A minibinder against a CHCC-type zinc finger protein

A tyrosine, next to a proline in a loop, marks this site on a CHCC-type zinc finger domain-containing protein from Alphaproteobacteria. The structures and binding effects described here were computed, not measured, however plausible they seem.

Target sequence: MLECTSLYQNNKGETLEKLPKITNDEGKKRIVISYKKFNCLGASPPHDHPHIYLDMGEKEDIICPYCGTNFEYKA

Starting binder, 87 residues: SNPAEGMAEALVNALVNEGDPEEFVRVHARPIARNNVAFMASKEVRRAFADALKRKAEESPELSPEAVEALHRFADIVVETVEELLQ

The two are predicted to dock like this:
């Protein structure tokens, strides 16, 4: 399958596959983004780590448990 | 706070949103360990991660008892996998 995309929804009815997918090919320690919910890939395929859904909740940052990238929220 | 705490918090939040504790452990625990072998080469660091994950899981009001138990196993699997890789 060229696109093995799950229509997986979280507990809030959100379709996680449609959220932004973020890579850190440059190896930055911090990436500033304007949203709190996204998927981290670590790097562009085929060098990506297992994709993981990250949600800052009420906080303004989150660290990816695979690659250690610190994502910071700024509206 | 420190990276071990931040990793633990991110994992709890991810499981809260994914909702399938056994699938979460199966998909993520061993790959997390493999990606973090260098960071967790220190016994103190991997114990800090495991303790943080178990504590944050127990403190989360949104996790079912099954999800909390799954995160305890997640922590144990990460520690055990890192130890195997360091041999």
């Amino acid at each position: 399958m060229l696109e093995c995309t799950s229509l997986y929804q979280n507990n809030k009815g959100e379709t996680l596959e449609k959220l932004p997918k973020i890579t850190n090919d440059e190896g930055k320690k911090r990436i500033v983004i304007s949203y709190k919910k996204f998927n981290c890939l670590g790097a562009s395929p085929p060098h990506d780590h297992p994709h993981i859904y990250l949600d800052m909740g009420e906080k303004e940052d989150i660290i990816c448990p695979y690659c250690g990238t610190n994502f910071e929220y700024k509206a | 706070s420190n990276p071990a705490e931040g990793m633990a918090e991110a994992l709890v939040n991810a499981l809260v949103n994914e909702g399938d504790p056994e699938e979460f452990v199966r998909v993520h625990a061993r790959p997390i360990a493999r990606n973090n072998v260098a960071f967790m080469a220190s016994k103190e660091v991997r114990r800090a991660f495991a303790d943080a994950l178990k504590r944050k899981a127990e403190e989360s009001p949104e996790l079912s008892p099954e999800a909390v138990e799954a995160l305890h196993r997640f922590a144990d699997i990460v520690v055990e996998t890192v130890e195997e890789l360091l041999q």

The binder's first helix lay across the target's Ile52, Asp55, Ile62 and Pro65, while its second met Pro50, Pro65 and Tyr66. Each mutant was made from the best design so far and compared with it.

1. The first mutant put lysine in place of the binder's Glu18, which grazed the target's Tyr8 and Tyr53, and leucine in place of Pro31, which rested on the target's Pro50 and Tyr66. Predicted binding was greatly reduced. No reliable complex emerged, and the charge reversal could not be separated from the added bulk.

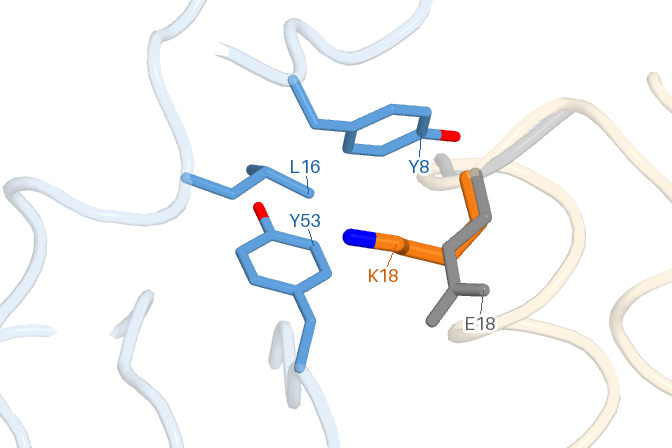
Lysine in place of Glu18, overlaid on the earlier pose near Tyr8, Leu16 and Tyr53, with the old side chain gray, the new one orange and target residues blue. Here and below, any dashes link polar atoms that lie close in one sampled model; only those that persist from model to model count as bonds in the text.

2. Alanine went in place of the binder's Pro3, which only brushed the target's Ile63. This mutant came out ahead in the prediction and was kept. Alanine touched Ile63 just as lightly, and the binder's Asn17 lost a backbone hydrogen bond to the target's Asn11, so the contacts did not explain the gain.

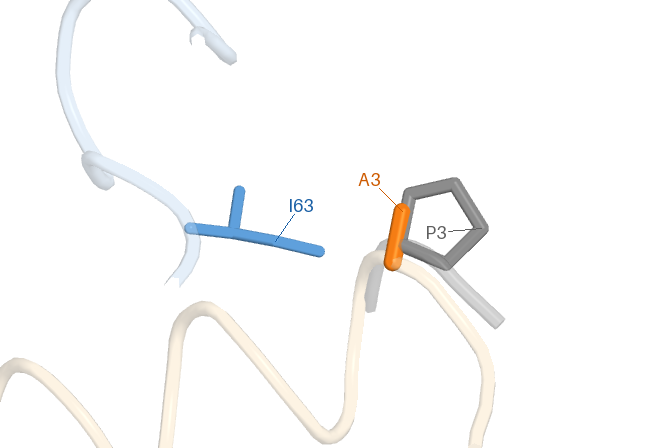
Alanine in place of Pro3, beside the target's Ile63.

3. The binder's Asn13 hydrogen-bonded to the backbone of the target's Asp55. With lysine in its place, the design was far less likely to bind, by the model, and had no dependable pose. A long, charged side chain probably could not reproduce the amide's short reach to that backbone.

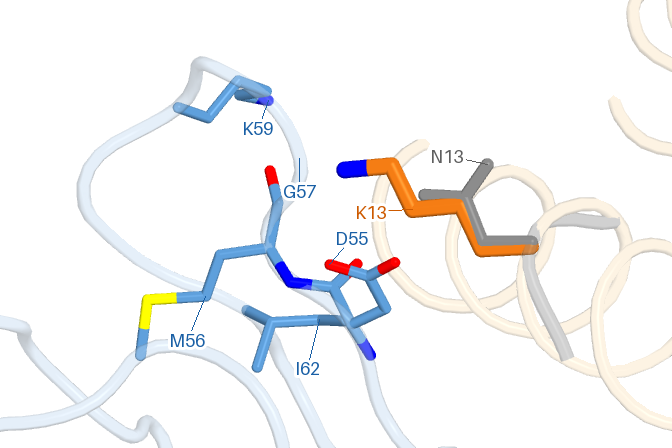
Lysine in place of Asn13, overlaid on the earlier pose near the target's Asp55, Lys59 and Ile62.

4. Leucine was tried in place of the binder's Met7, which lay against the target's Pro65. Predicted affinity was much lower. Leucine still met Pro65, and the binder's Asn35 regained a hydrogen bond to the backbone of the target's Tyr66. The contacts offered no explanation, though a branched side chain may have fitted less well than a flexible, unbranched one.

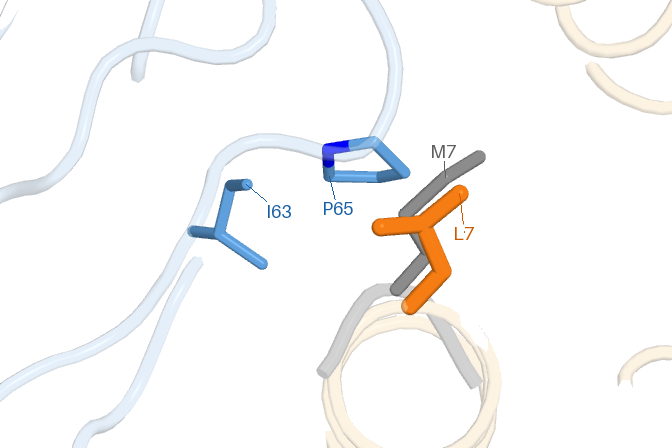
Leucine in place of Met7, with the target's Ile63 and Pro65.

5. The binder's Ile32 sat against both Pro65 and Tyr66 of the target. Leucine in its place put the mutant far behind in the prediction, with no trustworthy pose. The two side chains differ only in where they branch, which suggested that shape mattered here as well as hydrophobicity.

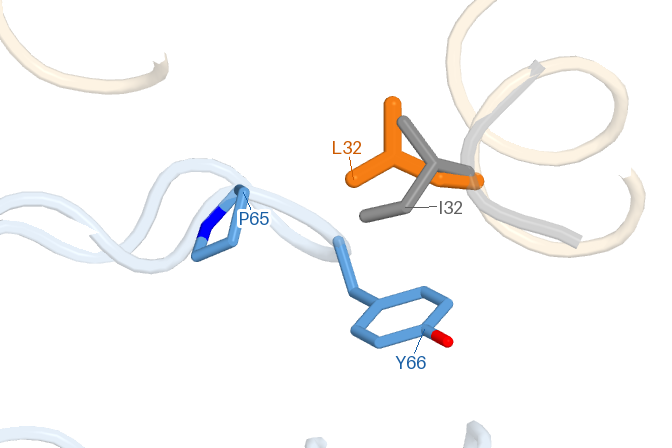
Leucine in place of Ile32, overlaid on the earlier pose by the target's Pro65 and Tyr66.

6. Next came histidine in place of the binder's Asn35, which leaned on the target's Tyr66. Predicted binding was greatly improved, and this became the best design so far. Histidine kept Tyr66 and also reached the target's His49, its flat ring probably covering these aromatic side chains better than a small amide could.

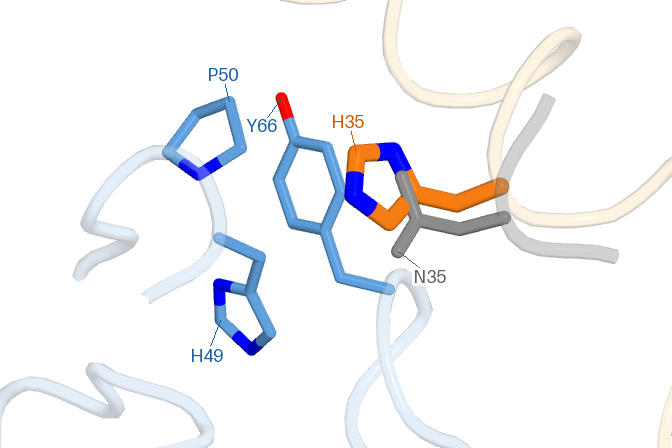
Histidine in place of Asn35, with the target's His49, Pro50 and Tyr66.

7. Asparagine in place of the binder's Glu18 was paired with valine in place of Ile32. Glu18 had skimmed the target's Leu7, Tyr8, Leu16, Ile52 and Tyr53, while Ile32 lay on Pro65 and Tyr66. The pair came out behind in the prediction. Asn18 grazed the target's Gln9 to Asn11 instead, and the shorter Val32 held Tyr66 but lost Pro65. Either change could have been responsible.

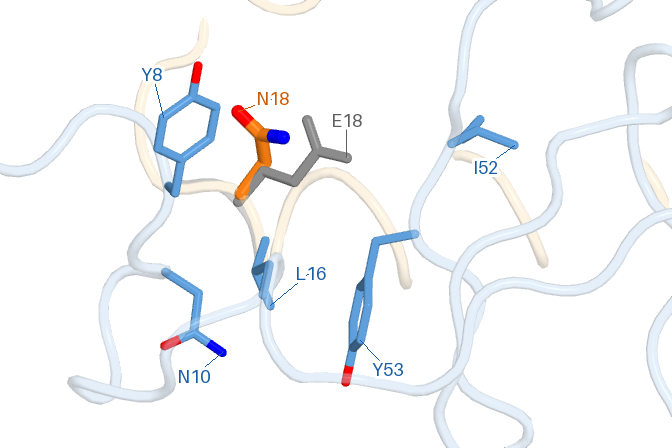
Asparagine in place of Glu18, near the target's Tyr8, Asn10 and Tyr53.

8. Valine went in place of the binder's Asn36, which hydrogen-bonded to the backbone of the target's Pro65. Predicted affinity was lower. Valine made only glancing contact with Pro65 and Tyr66, and its side chain cannot donate a hydrogen bond, which was probably part of the cost.

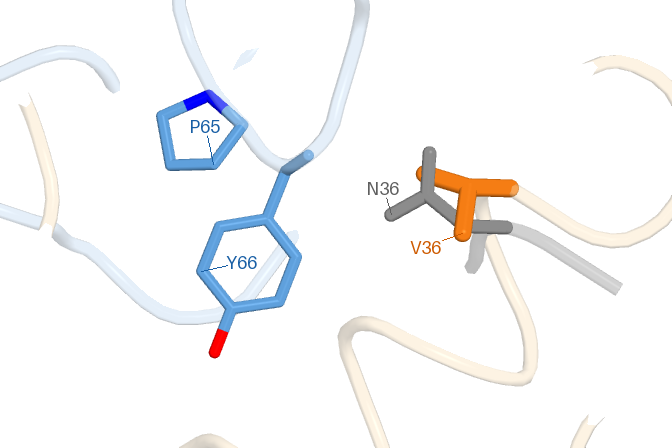
Valine in place of Asn36, beside the target's Pro65 and Tyr66.

9. The binder's Ala10 nestled against the target's Ile62 and Pro65. Methionine in its place sharply reduced predicted binding. It reached the target's Leu54 as well, but its neighbors suffered: the binder's Glu9 stopped packing against Lys59, Leu11 left Pro65, and Asn13 lost its bond to Asp55. The larger side chain seemed to wedge the helix away.

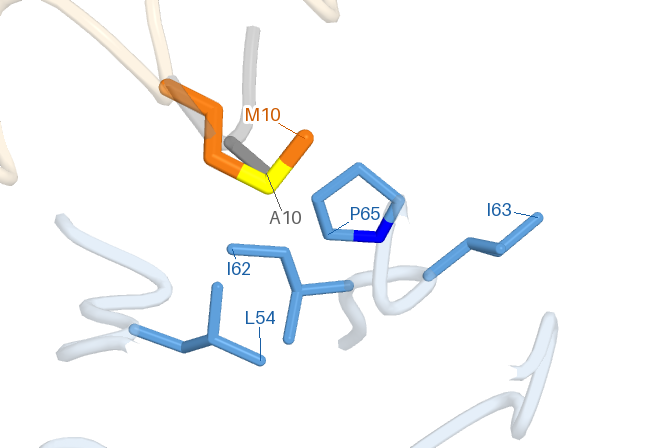
Methionine in place of Ala10, among the target's Leu54, Ile62, Ile63 and Pro65.

10. This mutant had arginine in place of the binder's Glu9, the salt-bridge partner of the target's Lys59, and serine in place of Ala10, which touched Ile62 and Pro65. Predicted binding was essentially unchanged, and neither was kept. Arginine formed a salt bridge with the target's Asp61 and hydrogen bonds to the Met56 and Asp61 backbones, but sat near the like charge of Lys59. Serine kept alanine's contacts and bonded to the target's Ile63 backbone. Gains and costs may have cancelled.

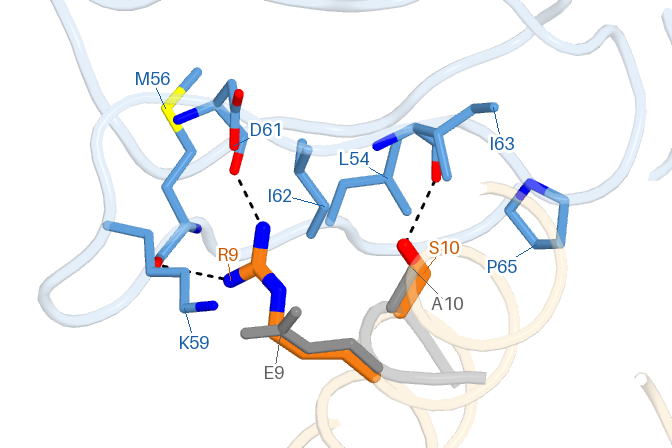
Arginine in place of Glu9 and serine in place of Ala10, with the target's Met56, Lys59, Asp61, Ile62 and Ile63.

11. The binder's loop took threonine in place of Gly19 and asparagine in place of Asp20, neither of which had touched the target steadily. The mutant was less likely to bind, by the model. Thr19 met the target's Asn10 and Asn11, as did the binder's Asn17, which gave up its hydrogen bond to Asp55. That may have been a poor trade.

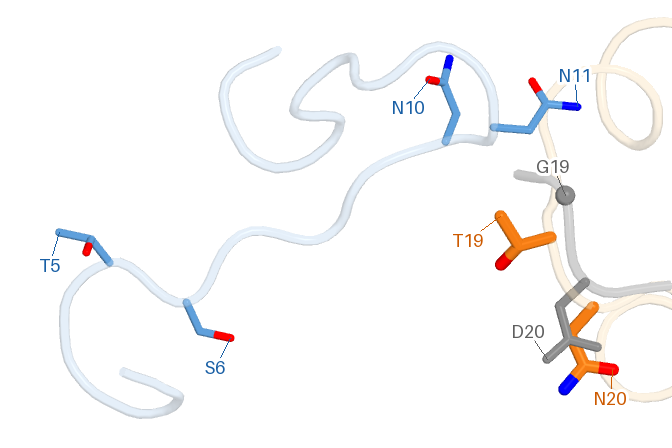
Threonine in place of Gly19 and asparagine in place of Asp20, near the target's Asn10 and Asn11.

12. Alanine was tried in place of the binder's Pro31, which rested on the target's Pro50 and Tyr66. Predicted affinity stayed about level, and proline was retained. Alanine touched only Tyr66, so this position's contact with Pro50 appeared dispensable.

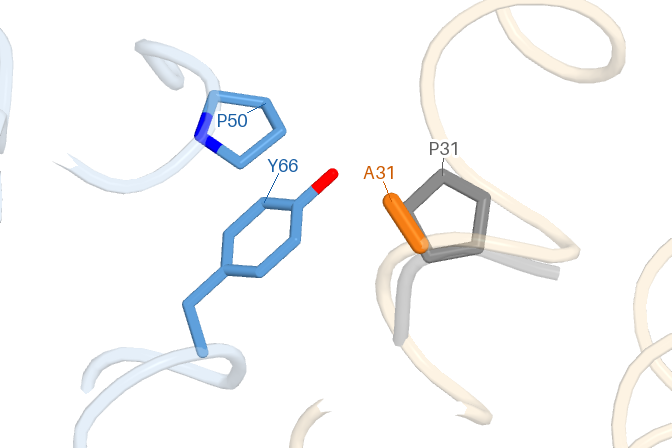
Alanine in place of Pro31, with the target's Pro50 and Tyr66.

13. Tryptophan in place of the binder's Met7, which touched the target's Pro65, came with valine in place of His35, which touched His49 and Tyr66. Together they fell far behind in the prediction. Trp7 lay on Pro65 and bonded to its backbone, but Val35 lost His49, and the binder's Asn17 lost its bond to Asp55. Removing the histidine ring was a likely cost, though tryptophan's share was unknown.

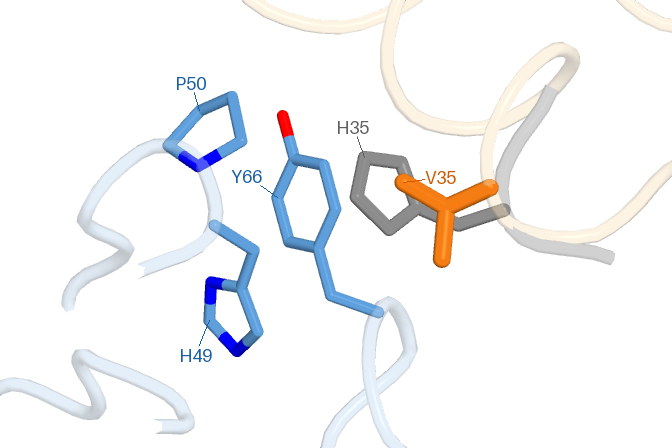
Valine in place of His35, by the target's His49, Pro50 and Tyr66.

14. The binder's His28 lay against the target's Ile52 and Tyr66 and hydrogen-bonded to the latter. With tyrosine in its place, predicted binding was greatly reduced and no convincing pose was found. The longer ring probably could neither fit the space nor make the same bond.

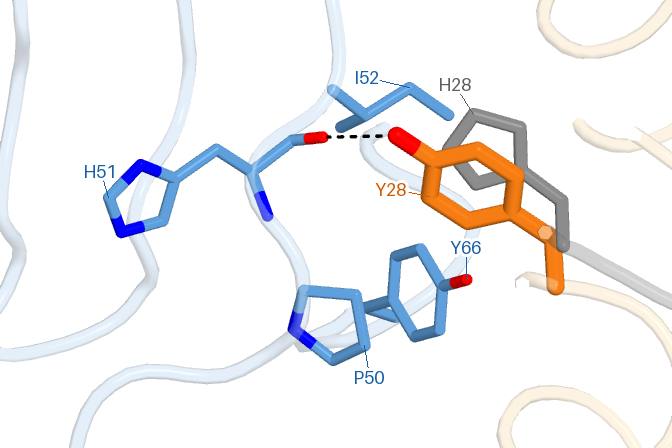
Tyrosine in place of His28, overlaid on the earlier pose near the target's Pro50, Ile52 and Tyr66.

15. Lysine went in place of the binder's Met7, on the target's Pro65, and methionine in place of Asn17, which touched Tyr53 and hydrogen-bonded to Asp55. Predicted affinity was higher, and both were carried forward. Lys7, unbranched like methionine, kept Pro65 and added Ile63. Met17 exchanged the hydrogen bond for packing across the target's Leu16, Tyr53, Leu54 and Asp55. Broader nonpolar contact plausibly helped, but neither substitution was tested alone.

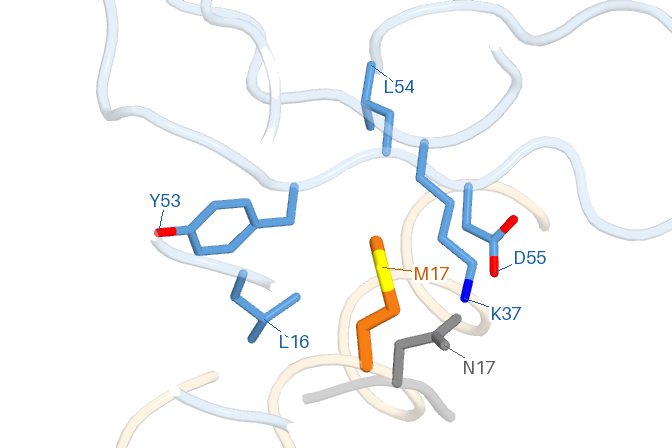
Methionine in place of Asn17, with the target's Leu16, Tyr53, Leu54 and Asp55.

16. Tyrosine was put in place of the binder's Asn36, which bonded to the backbone of the target's Pro65. By the model, this mutant was less likely to bind. Tyrosine also bonded to that backbone and lay against Pro65, but the binder's Lys7 lost the target's Ile63. The bond alone seemed insufficient, perhaps because the bulky ring disturbed nearby packing.

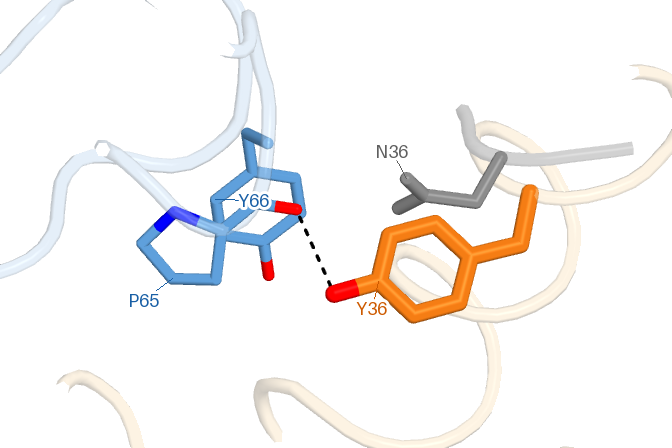
Tyrosine in place of Asn36, beside the target's Pro65 and Tyr66.

17. Glutamate went in place of the binder's Ala3, which brushed the target's Ile63. The prediction hardly moved, and alanine stayed. Glutamate only grazed the target's Ile63 and Gly68, as suited a position at the rim of the interface.

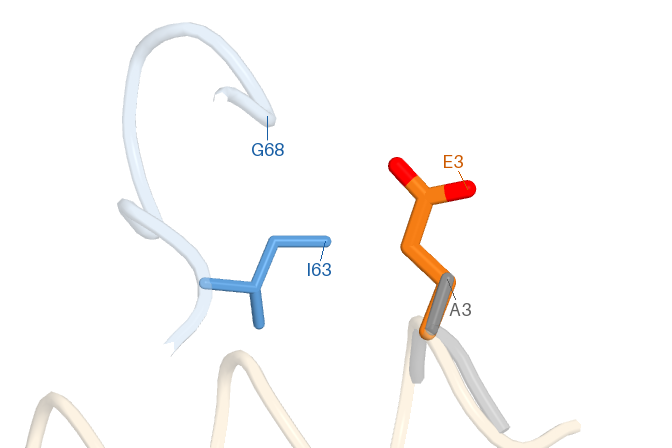
Glutamate in place of Ala3, near the target's Ile63 and Gly68.

The best design overall was mutant 15, with alanine in place of Pro3, lysine in place of Met7, methionine in place of Asn17 and histidine in place of Asn35. Its modelled interface was confident, and its predicted binding was far better than the starting design's.

Final binder: SNAAEGKAEALVNALVMEGDPEEFVRVHARPIARHNVAFMASKEVRRAFADALKRKAEESPELSPEAVEALHRFADIVVETVEELLQ

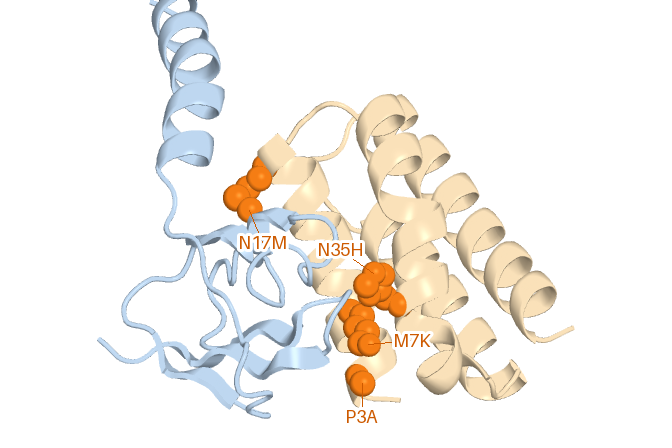
The final complex, with the target pale blue, the binder pale orange and the side chains that differ from the start as orange spheres.

For this target, the predictions favored a close fit around its Pro65 and Tyr66. On the binder's second helix, that meant histidine at 28 to bond with Tyr66, isoleucine at 32 to cover both residues, a histidine ring at 35 to reach His49, and a compact amide at 36 for the Pro65 backbone. Proline or alanine served at 31.

On the first helix they favored a small residue at 10 and asparagine at 13 for the target's Asp55 backbone. An unbranched lysine at 7 and a methionine at 17, spread over the target's Tyr53 and its neighbors, were favored as a pair. Position 3 preferred alanine or glutamate to proline, and the salt bridge at 9 could be rearranged, at least alongside serine at 10.

The predictions argued against extra bulk at binder positions 10, 28 and 36, valine at 36, lysine at 13, and leucine at 7 or 32. An added contact was no gain when the neighboring residues lost theirs.